Interviewer: A phenylalanine, the first of an adjacent pair, stands out in a loop of our target, dehydrogenase/reductase 4. The target sequence is: MWGKLRKLHGGIDILVSNAAVNPFFGNLMDVTEEVWDKILDINVKATALMTKAVVPEMEKRGGGSVVIVASIAAYTPFPGLGPYNVSKTALLGLGKNLAIELAHSNIRVNCLAPGIIKTNFSQVLWMDKAREETLKEAMRIRRLGTPEDCAGIVSFLCSEDASYITGETVTVAGGAPSRL

The starting antibody Fv, numbered sequentially along each chain, is: VH: EVQLQQSGPELVQPGASVKISCKTSGYDFTKLNIHWVKQSHGKSLEWIGGITIKLDYKSYKQSFKDKATLTVDKSSSTAYMELNSLTSEDSAVYYCATNLLFYWGQGTLVTVSA VL: DILLTQSPAILSVSPGERVSFSCRASQSLGGFLHWFQQRINGSPRLLIEYVSLSVSGIPSRFSGSGSGTDFTLTINSVESEDIADYYCQQNNRLPLTFGSGTKLEIK

Predicted structure:
Amino acid sequence: MWGKLRKLHGGIDILVSNAAVNPFFGNLMDVTEEVWDKILDINVKATALMTKAVVPEMEKRGGGSVVIVASIAAYTPFPGLGPYNVSKTALLGLGKNLAIELAHSNIRVNCLAPGIIKTNFSQVLWMDKAREETLKEAMRIRRLGTPEDCAGIVSFLCSEDASYITGETVTVAGGAPSRL
Amino acid sequence: EVQLQQSGPELVQPGASVKISCKTSGYDFTKLNIHWVKQSHGKSLEWIGGITIKLDYKSYKQSFKDKATLTVDKSSSTAYMELNSLTSEDSAVYYCATNLLFYWGQGTLVTVSA
Amino acid sequence: DILLTQSPAILSVSPGERVSFSCRASQSLGGFLHWFQQRINGSPRLLIEYVSLSVSGIPSRFSGSGSGTDFTLTINSVESEDIADYYCQQNNRLPLTFGSGTKLEIK
């Protein structure tokens, strides 16, 4: 999970990192009000407030592009991550709403839904060939993703080549189930 | 690679308190869950409680709610467990562990002597 | 609390034999069952997570299976280094719980 705020092509990109935080239990009915509040605050409210903070600068420049980082978990929930899964689904709705409201300010808003991404820390998950093959088979993918698999689509969504794209969600998951 | 280094053995008197440290390295401490586990001699493992550091969320097994206090120091990437009002039944090896890839500390022997 | 019952308490086998460890839960775990090895004087070591998923650095002779309330850890050809206690552990419901353990002995 990664997140950052950066400016591309004269606009401001909002990349919100959702903590991959597992409370050490799987049953959604055991999730406390405190855990619910914290996950929704970090993932959903923080994203909305960060977008609110940058809109005036985008309007001053005549437009901009916002990319909200959700997750394939918004479509295919990960077991044991109930509040996280819900928060990622909520980000899809947030993105669509912002796209509608910010359209006449020439601000486009899109979501990215990454799948499983190889990182230096996640090496332990894929250093064992048997484990990596199991993950790929379960997710129905040919390979795990890399950070570079996401970087190109973010750059594209922020560019003028995506000028007619707003309110959309793009999955970057190697063919992993994302709908239906 | 995540590593957890625990403080050394403790020999204490009944009624005293002890504070065990668990220093982490090799990963962003704020993204860890830190759990504490008790193992009495010849017995199975017993979960004491855990902290989800990013959420500032703590959970305890009911039998340990009045016995153990879990804290963290983010600046030193160190988790702590304090055990109070020690009795001979608290003599055990205590482990810290993380939820990511299930890394374990080396254990801390606590001996409560008469 | 979810009770995990491991059987048998002691397994005594010869090198090269296939051995299976049983873990039975008092209620469905939804796939939140993990296996640990603990050698004498050692810390627990994760062998299998989420019932059947391989863990990096663990020999391929270890495998897991099961569903619902019945779970099995298998070593398909036991080696002398496998002498240890084996525990199942669940994280479906709080509090987290461990099984009573099965001791593996080599004849």

Designer: Every structure and outcome here is a model's prediction, not a measurement.

Interviewer: Where does heavy-chain p.Leu55Trp + light-chain p.Ser56Tyr stand against the start?

Designer: The start has no reliable pose, so neither residue has known partners. The mutant falls behind in predicted binding. Its pose is also uncertain, leaving the result unexplained.

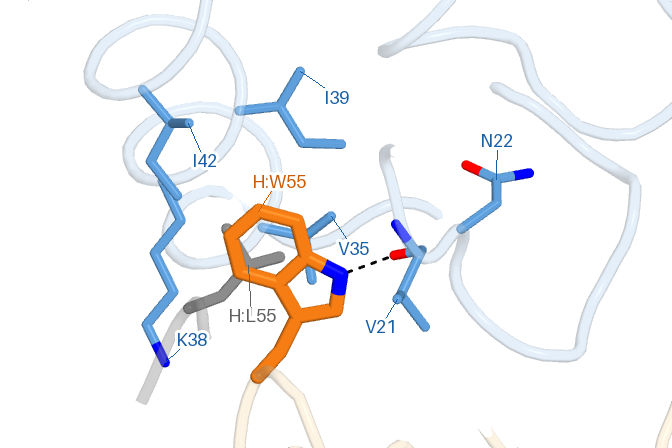
Heavy-chain p.Leu55Trp near target Lys38 and Ile39, with the old side chain gray, the new orange and the target blue. These views use one predicted model apiece and draw its polar contacts as dashes; some don't hold up in repeat predictions, and the text doesn't count them.

Interviewer: Does light-chain p.Leu53Gln, in CDR-L2, reduce binding?

Designer: The leucine's contacts are likewise unknown. No, predicted binding increases, and this becomes the working design. Glutamine rests against target Thr134, plausibly a better neighbor for a polar amide.

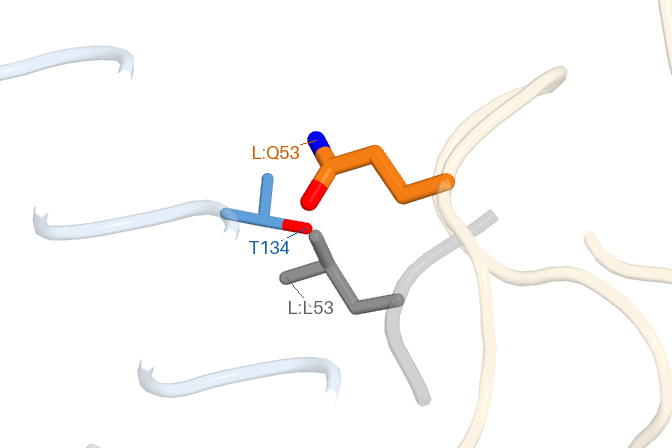
Light-chain p.Leu53Gln beside target Thr134.

Interviewer: Is heavy-chain p.Tyr57Ile, in CDR-H2, neutral?

Designer: The tyrosine lies against target Thr32 and Val35. No, the swap is predicted to be highly detrimental. No dependable pose remains; perhaps a purely hydrophobic side chain suits this partly polar patch poorly.

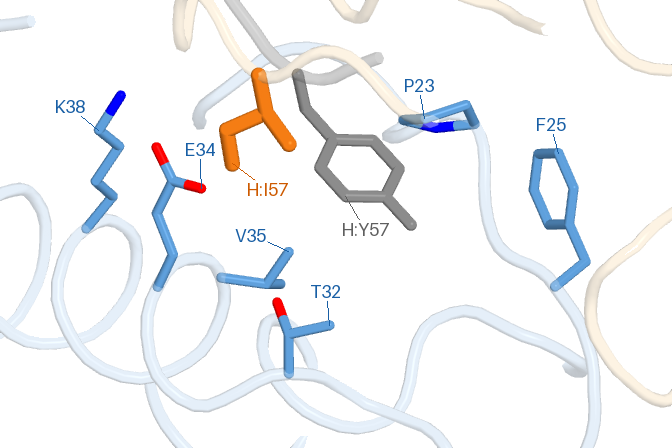
Heavy-chain p.Tyr57Ile near target Thr32, Glu34 and Val35.

Interviewer: Gain, loss or no change from heavy-chain p.Lys54Gln?

Designer: This CDR-H2 lysine only grazes target Trp2, Ala19 and Ala20. A large predicted loss. The pose becomes uncertain, which such faint contacts don't explain.

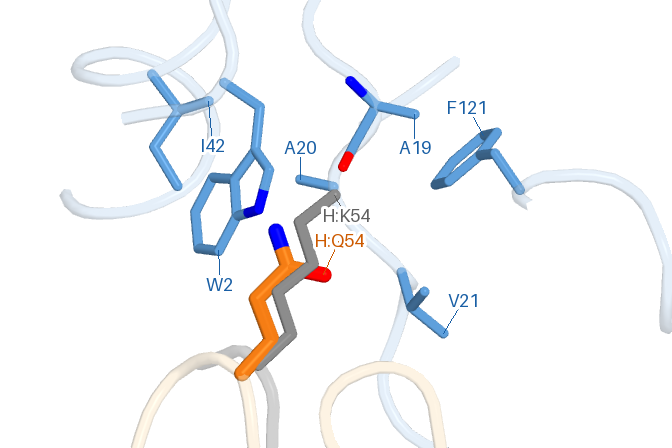
Heavy-chain p.Lys54Gln, overlaid on the earlier pose, near target Trp2, Ala19 and Ala20.

Interviewer: Suppose I order heavy-chain p.Tyr27Lys + light-chain p.Asn91Gln. Better or worse?

Designer: The tyrosine leans on target Gln123 and Met127, while the asparagine hydrogen-bonds to the backbone at target Phe24 and Gly26. Worse; predicted binding drops, with no trustworthy pose. Losing the ring or lengthening the amide could each be responsible.

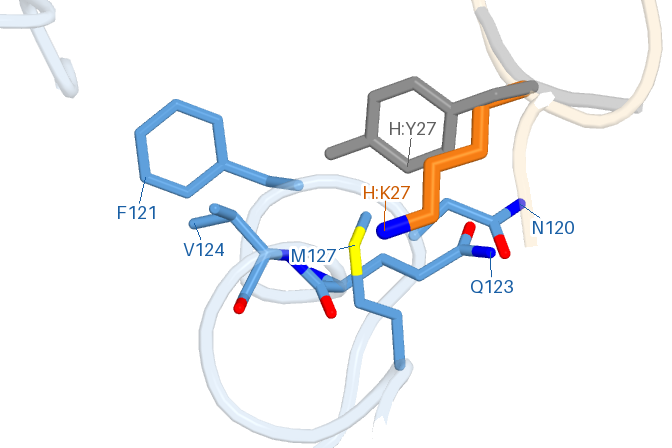
Heavy-chain p.Tyr27Lys, overlaid on the earlier pose, near target Gln123 and Met127.

Interviewer: Where does heavy-chain p.Lys31Tyr + p.Lys58Ala stand?

Designer: Lys31, in CDR-H1, bonds to target Asn120's backbone and touches Phe121; Lys58 has no lasting partner. The mutant is predicted far ahead, and both swaps enter the working design. Tyr31 packs against those same target residues, while Ala58 stays clear. Heavy-chain Asp28 and Tyr57 gain hydrogen bonds to target Asn120 and Thr32, respectively. Aromatic packing may help, but neither swap is tested alone.

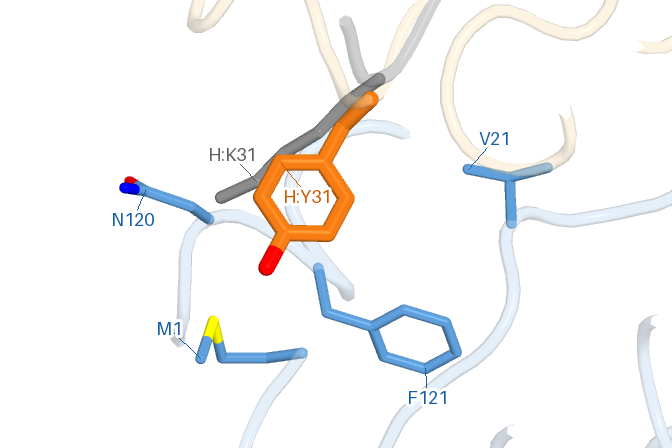
Heavy-chain p.Lys31Tyr beside target Asn120 and Phe121.

Interviewer: Does heavy-chain p.Leu55Val + light-chain p.Phe32Trp reduce binding?

Designer: The leucine nestles against target Val21, Lys38 and Ile39, and the phenylalanine covers Gly26 and Gly80. Yes, predicted binding falls. Valine reaches only Lys38, and the backbone bonds to that lysine disappear. Tryptophan meets target Phe25, Pro79 and Gly80, while heavy-chain His35 loses target Phe24. Either size change could disturb the fit.

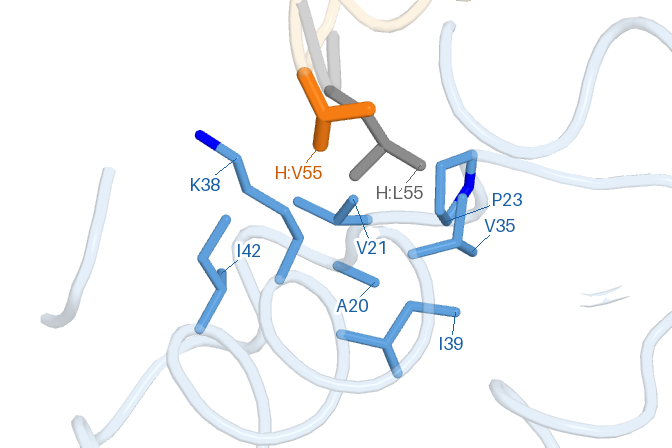
Heavy-chain p.Leu55Val near target Val21, Lys38 and Ile39.

Interviewer: Is heavy-chain p.Tyr57Arg + light-chain p.Gln53Leu neutral?

Designer: The tyrosine bonds to target Thr32 and packs against Glu34 and Val35; the glutamine touches Thr134. No, it's strongly detrimental in the prediction, and the pose is unresolved. Undoing the helpful glutamine probably costs something, so arginine's share is unclear.

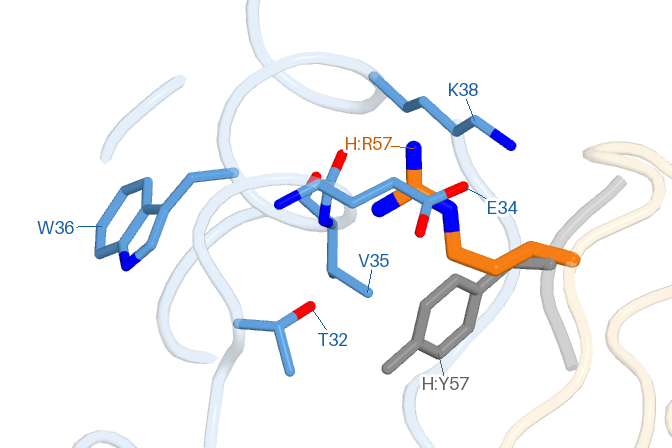
Heavy-chain p.Tyr57Arg, overlaid on the earlier pose, near target Thr32, Glu34 and Lys38.

Interviewer: Gain, loss or no change from heavy-chain p.Gly26Val + p.Tyr27Phe?

Designer: The glycine brushes target Gln123; the tyrosine packs there and bonds to Val124's backbone. A large computed loss, without a credible pose. Phenylalanine lacks the hydroxyl, and valine may constrain CDR-H1, but their effects can't be separated.

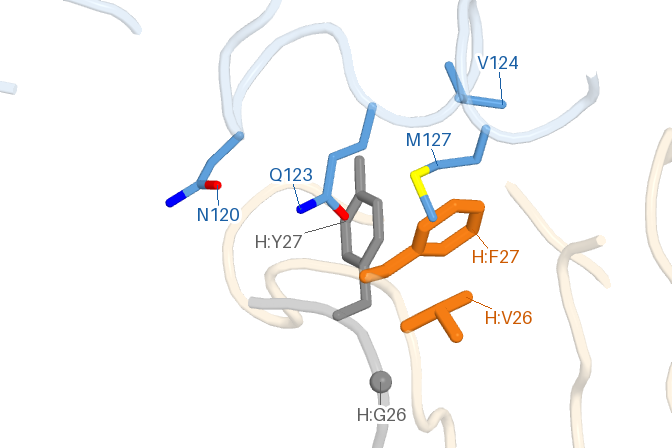
Heavy-chain p.Gly26Val + p.Tyr27Phe near target Gln123 and Val124.

Interviewer: Would light-chain p.Val55Leu be a better or worse one to order?

Designer: This CDR-L2 valine scarcely reaches target Asp128 and Ala130. Better; predicted binding improves, and the working design takes the swap. Leucine packs against target Arg131, which also gains contacts with light-chain Glu49 and the backbone of heavy-chain Asn99. The extra length probably helps enclose the arginine's hydrocarbon stem.

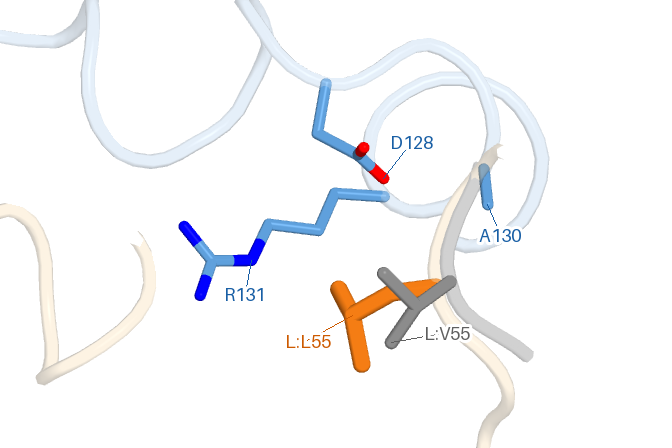
Light-chain p.Val55Leu near target Asp128, Ala130 and Arg131.

Interviewer: Where does light-chain p.Asn92Phe stand?

Designer: This CDR-L3 asparagine bonds backbone to backbone with target Asn27. The mutant is about level in predicted binding and isn't kept. Phenylalanine preserves that bond, adds another to Gly26 and packs against both, but light-chain Leu94 loses its bond to target Asp30. These changes may cancel out.

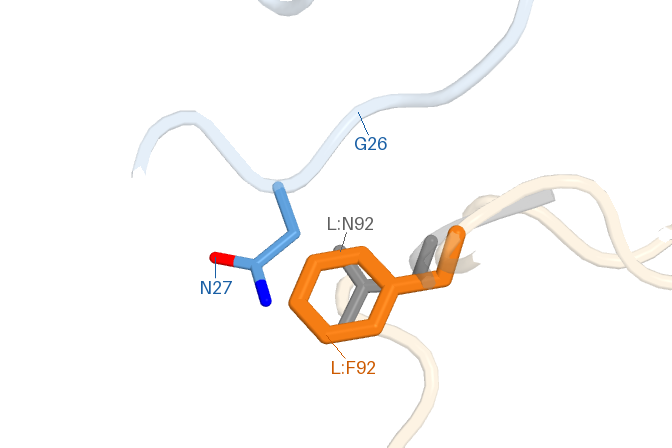
Light-chain p.Asn92Phe beside target Gly26 and Asn27.

Interviewer: Does heavy-chain p.Lys54Gln + p.Phe102Leu reduce binding?

Designer: The lysine skims target Ala19 and Ala20, and the CDR-H3 phenylalanine rests on Asp128. No, modelled binding increases, and both join the working design. Gln54 bonds to target Ala19's backbone and touches Ala20; Leu102 contacts Asp128 and Arg131. Since p.Lys54Gln alone fared badly earlier, either the leucine compensates or the intervening swaps change what suits that position.

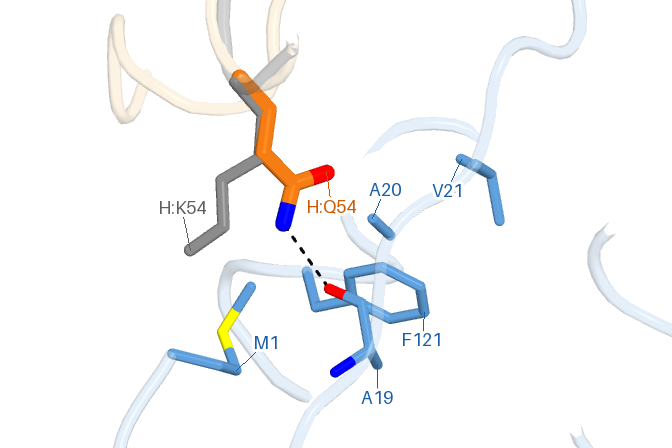
Heavy-chain p.Lys54Gln beside target Ala19 and Ala20.

Interviewer: Is heavy-chain p.Asn33Arg + light-chain p.Glu49Asp neutral?

Designer: The CDR-H1 asparagine sits against target Pro23 and Phe24; the framework glutamate packs against Arg131 and forms a salt bridge with it. No, it's predicted to be very damaging. The new arginine only grazes target Asn22, and heavy-chain His35 loses target Phe24. Aspartate keeps the bridge without the packing. Crowding at the loop, shorter reach toward Arg131, or both may be responsible.

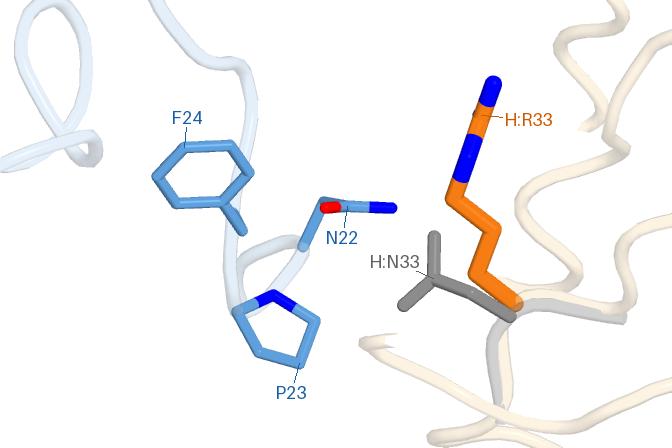
Heavy-chain p.Asn33Arg near target Asn22, Pro23 and Phe24.

Interviewer: Gain, loss or no change from heavy-chain p.Tyr57Asn?

Designer: The tyrosine still engages target Thr32, Glu34 and Val35. Essentially no predicted change, so it stays. Asparagine gives up the packing but hydrogen-bonds to Glu34. Considering isoleucine and arginine too, uncharged hydrogen bonding may matter more here than a ring.

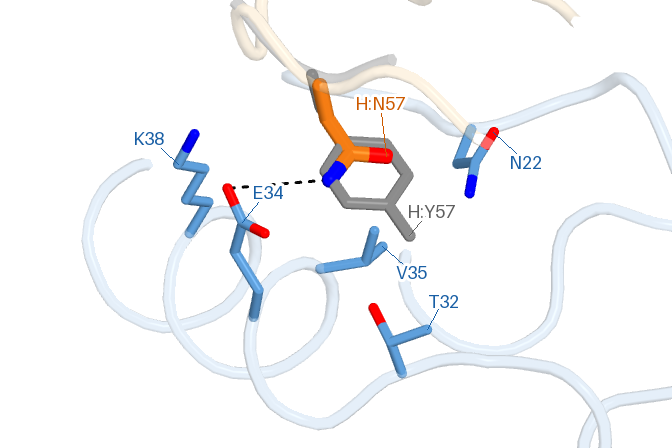
Heavy-chain p.Tyr57Asn near target Thr32 and Glu34.

Interviewer: If I order heavy-chain p.Asn99Ile + light-chain p.Asn92Thr, should I expect better or worse?

Designer: Asn99, in CDR-H3, touches target Val124 and bonds to Arg131 through both backbone and side chain. Light-chain Asn92 pairs with the backbone of target Gly26 and Asn27. Worse; expected binding drops. Isoleucine loses the side-chain bond to Arg131, and threonine loses Gly26. Either could account for it.

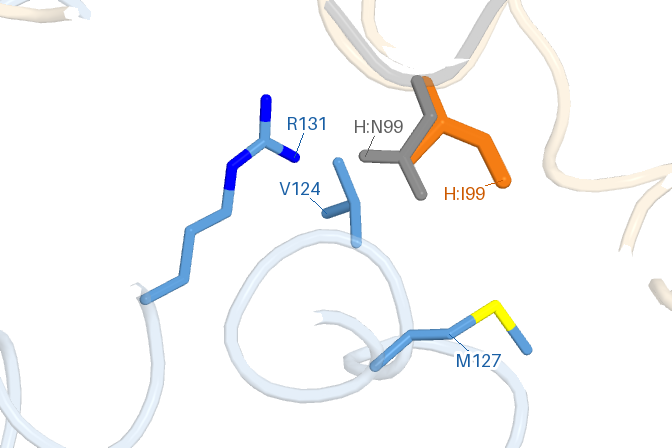
Heavy-chain p.Asn99Ile near target Val124 and Arg131.

Interviewer: Which design comes out best overall?

Designer: The one with heavy-chain p.Lys31Tyr + p.Lys54Gln + p.Lys58Ala + p.Phe102Leu and light-chain p.Leu53Gln + p.Val55Leu. It is predicted to bind far better than the start, with a confidently modelled interface. Its sequence is: VH: EVQLQQSGPELVQPGASVKISCKTSGYDFTYLNIHWVKQSHGKSLEWIGGITIQLDYASYKQSFKDKATLTVDKSSSTAYMELNSLTSEDSAVYYCATNLLLYWGQGTLVTVSA VL: DILLTQSPAILSVSPGERVSFSCRASQSLGGFLHWFQQRINGSPRLLIEYVSQSLSGIPSRFSGSGSGTDFTLTINSVESEDIADYYCQQNNRLPLTFGSGTKLEIK

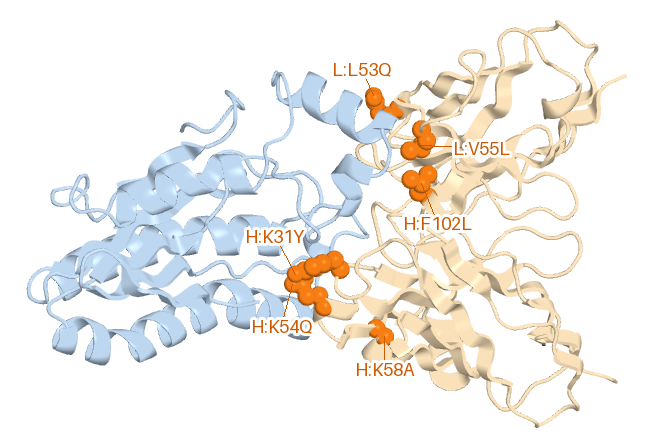
The final complex, with the target pale blue, the binder pale orange and the changed side chains as orange spheres.

Interviewer: So what does this target want from a binder?

Designer: The predictions favor cradling target Phe24 with heavy-chain Asn33 and His35 and light-chain Leu94, while light-chain Asn91 and Asn92 bond to the loop's backbone. Target Arg131 suits a mixed setting: leucines at light-chain 55 and heavy-chain 102, an acid at light-chain Glu49 and an amide at heavy-chain Asn99.

They also favor tyrosines at heavy-chain 27 and 31 against the target's stretch from Asn120 to Met127, leucine at heavy-chain 55 against target Lys38 and Ile39, and glutamine at light-chain 53 beside target Thr134. Heavy-chain 57 accepts tyrosine or asparagine, while glutamine at heavy-chain 54 appears to depend on context.

They disfavor isoleucine at heavy-chain 57. With less certainty, since these swaps come in pairs, they also argue against arginine at heavy-chain 33, resizing heavy-chain Leu55, and removing the polar groups of heavy-chain Tyr27 or Asn99.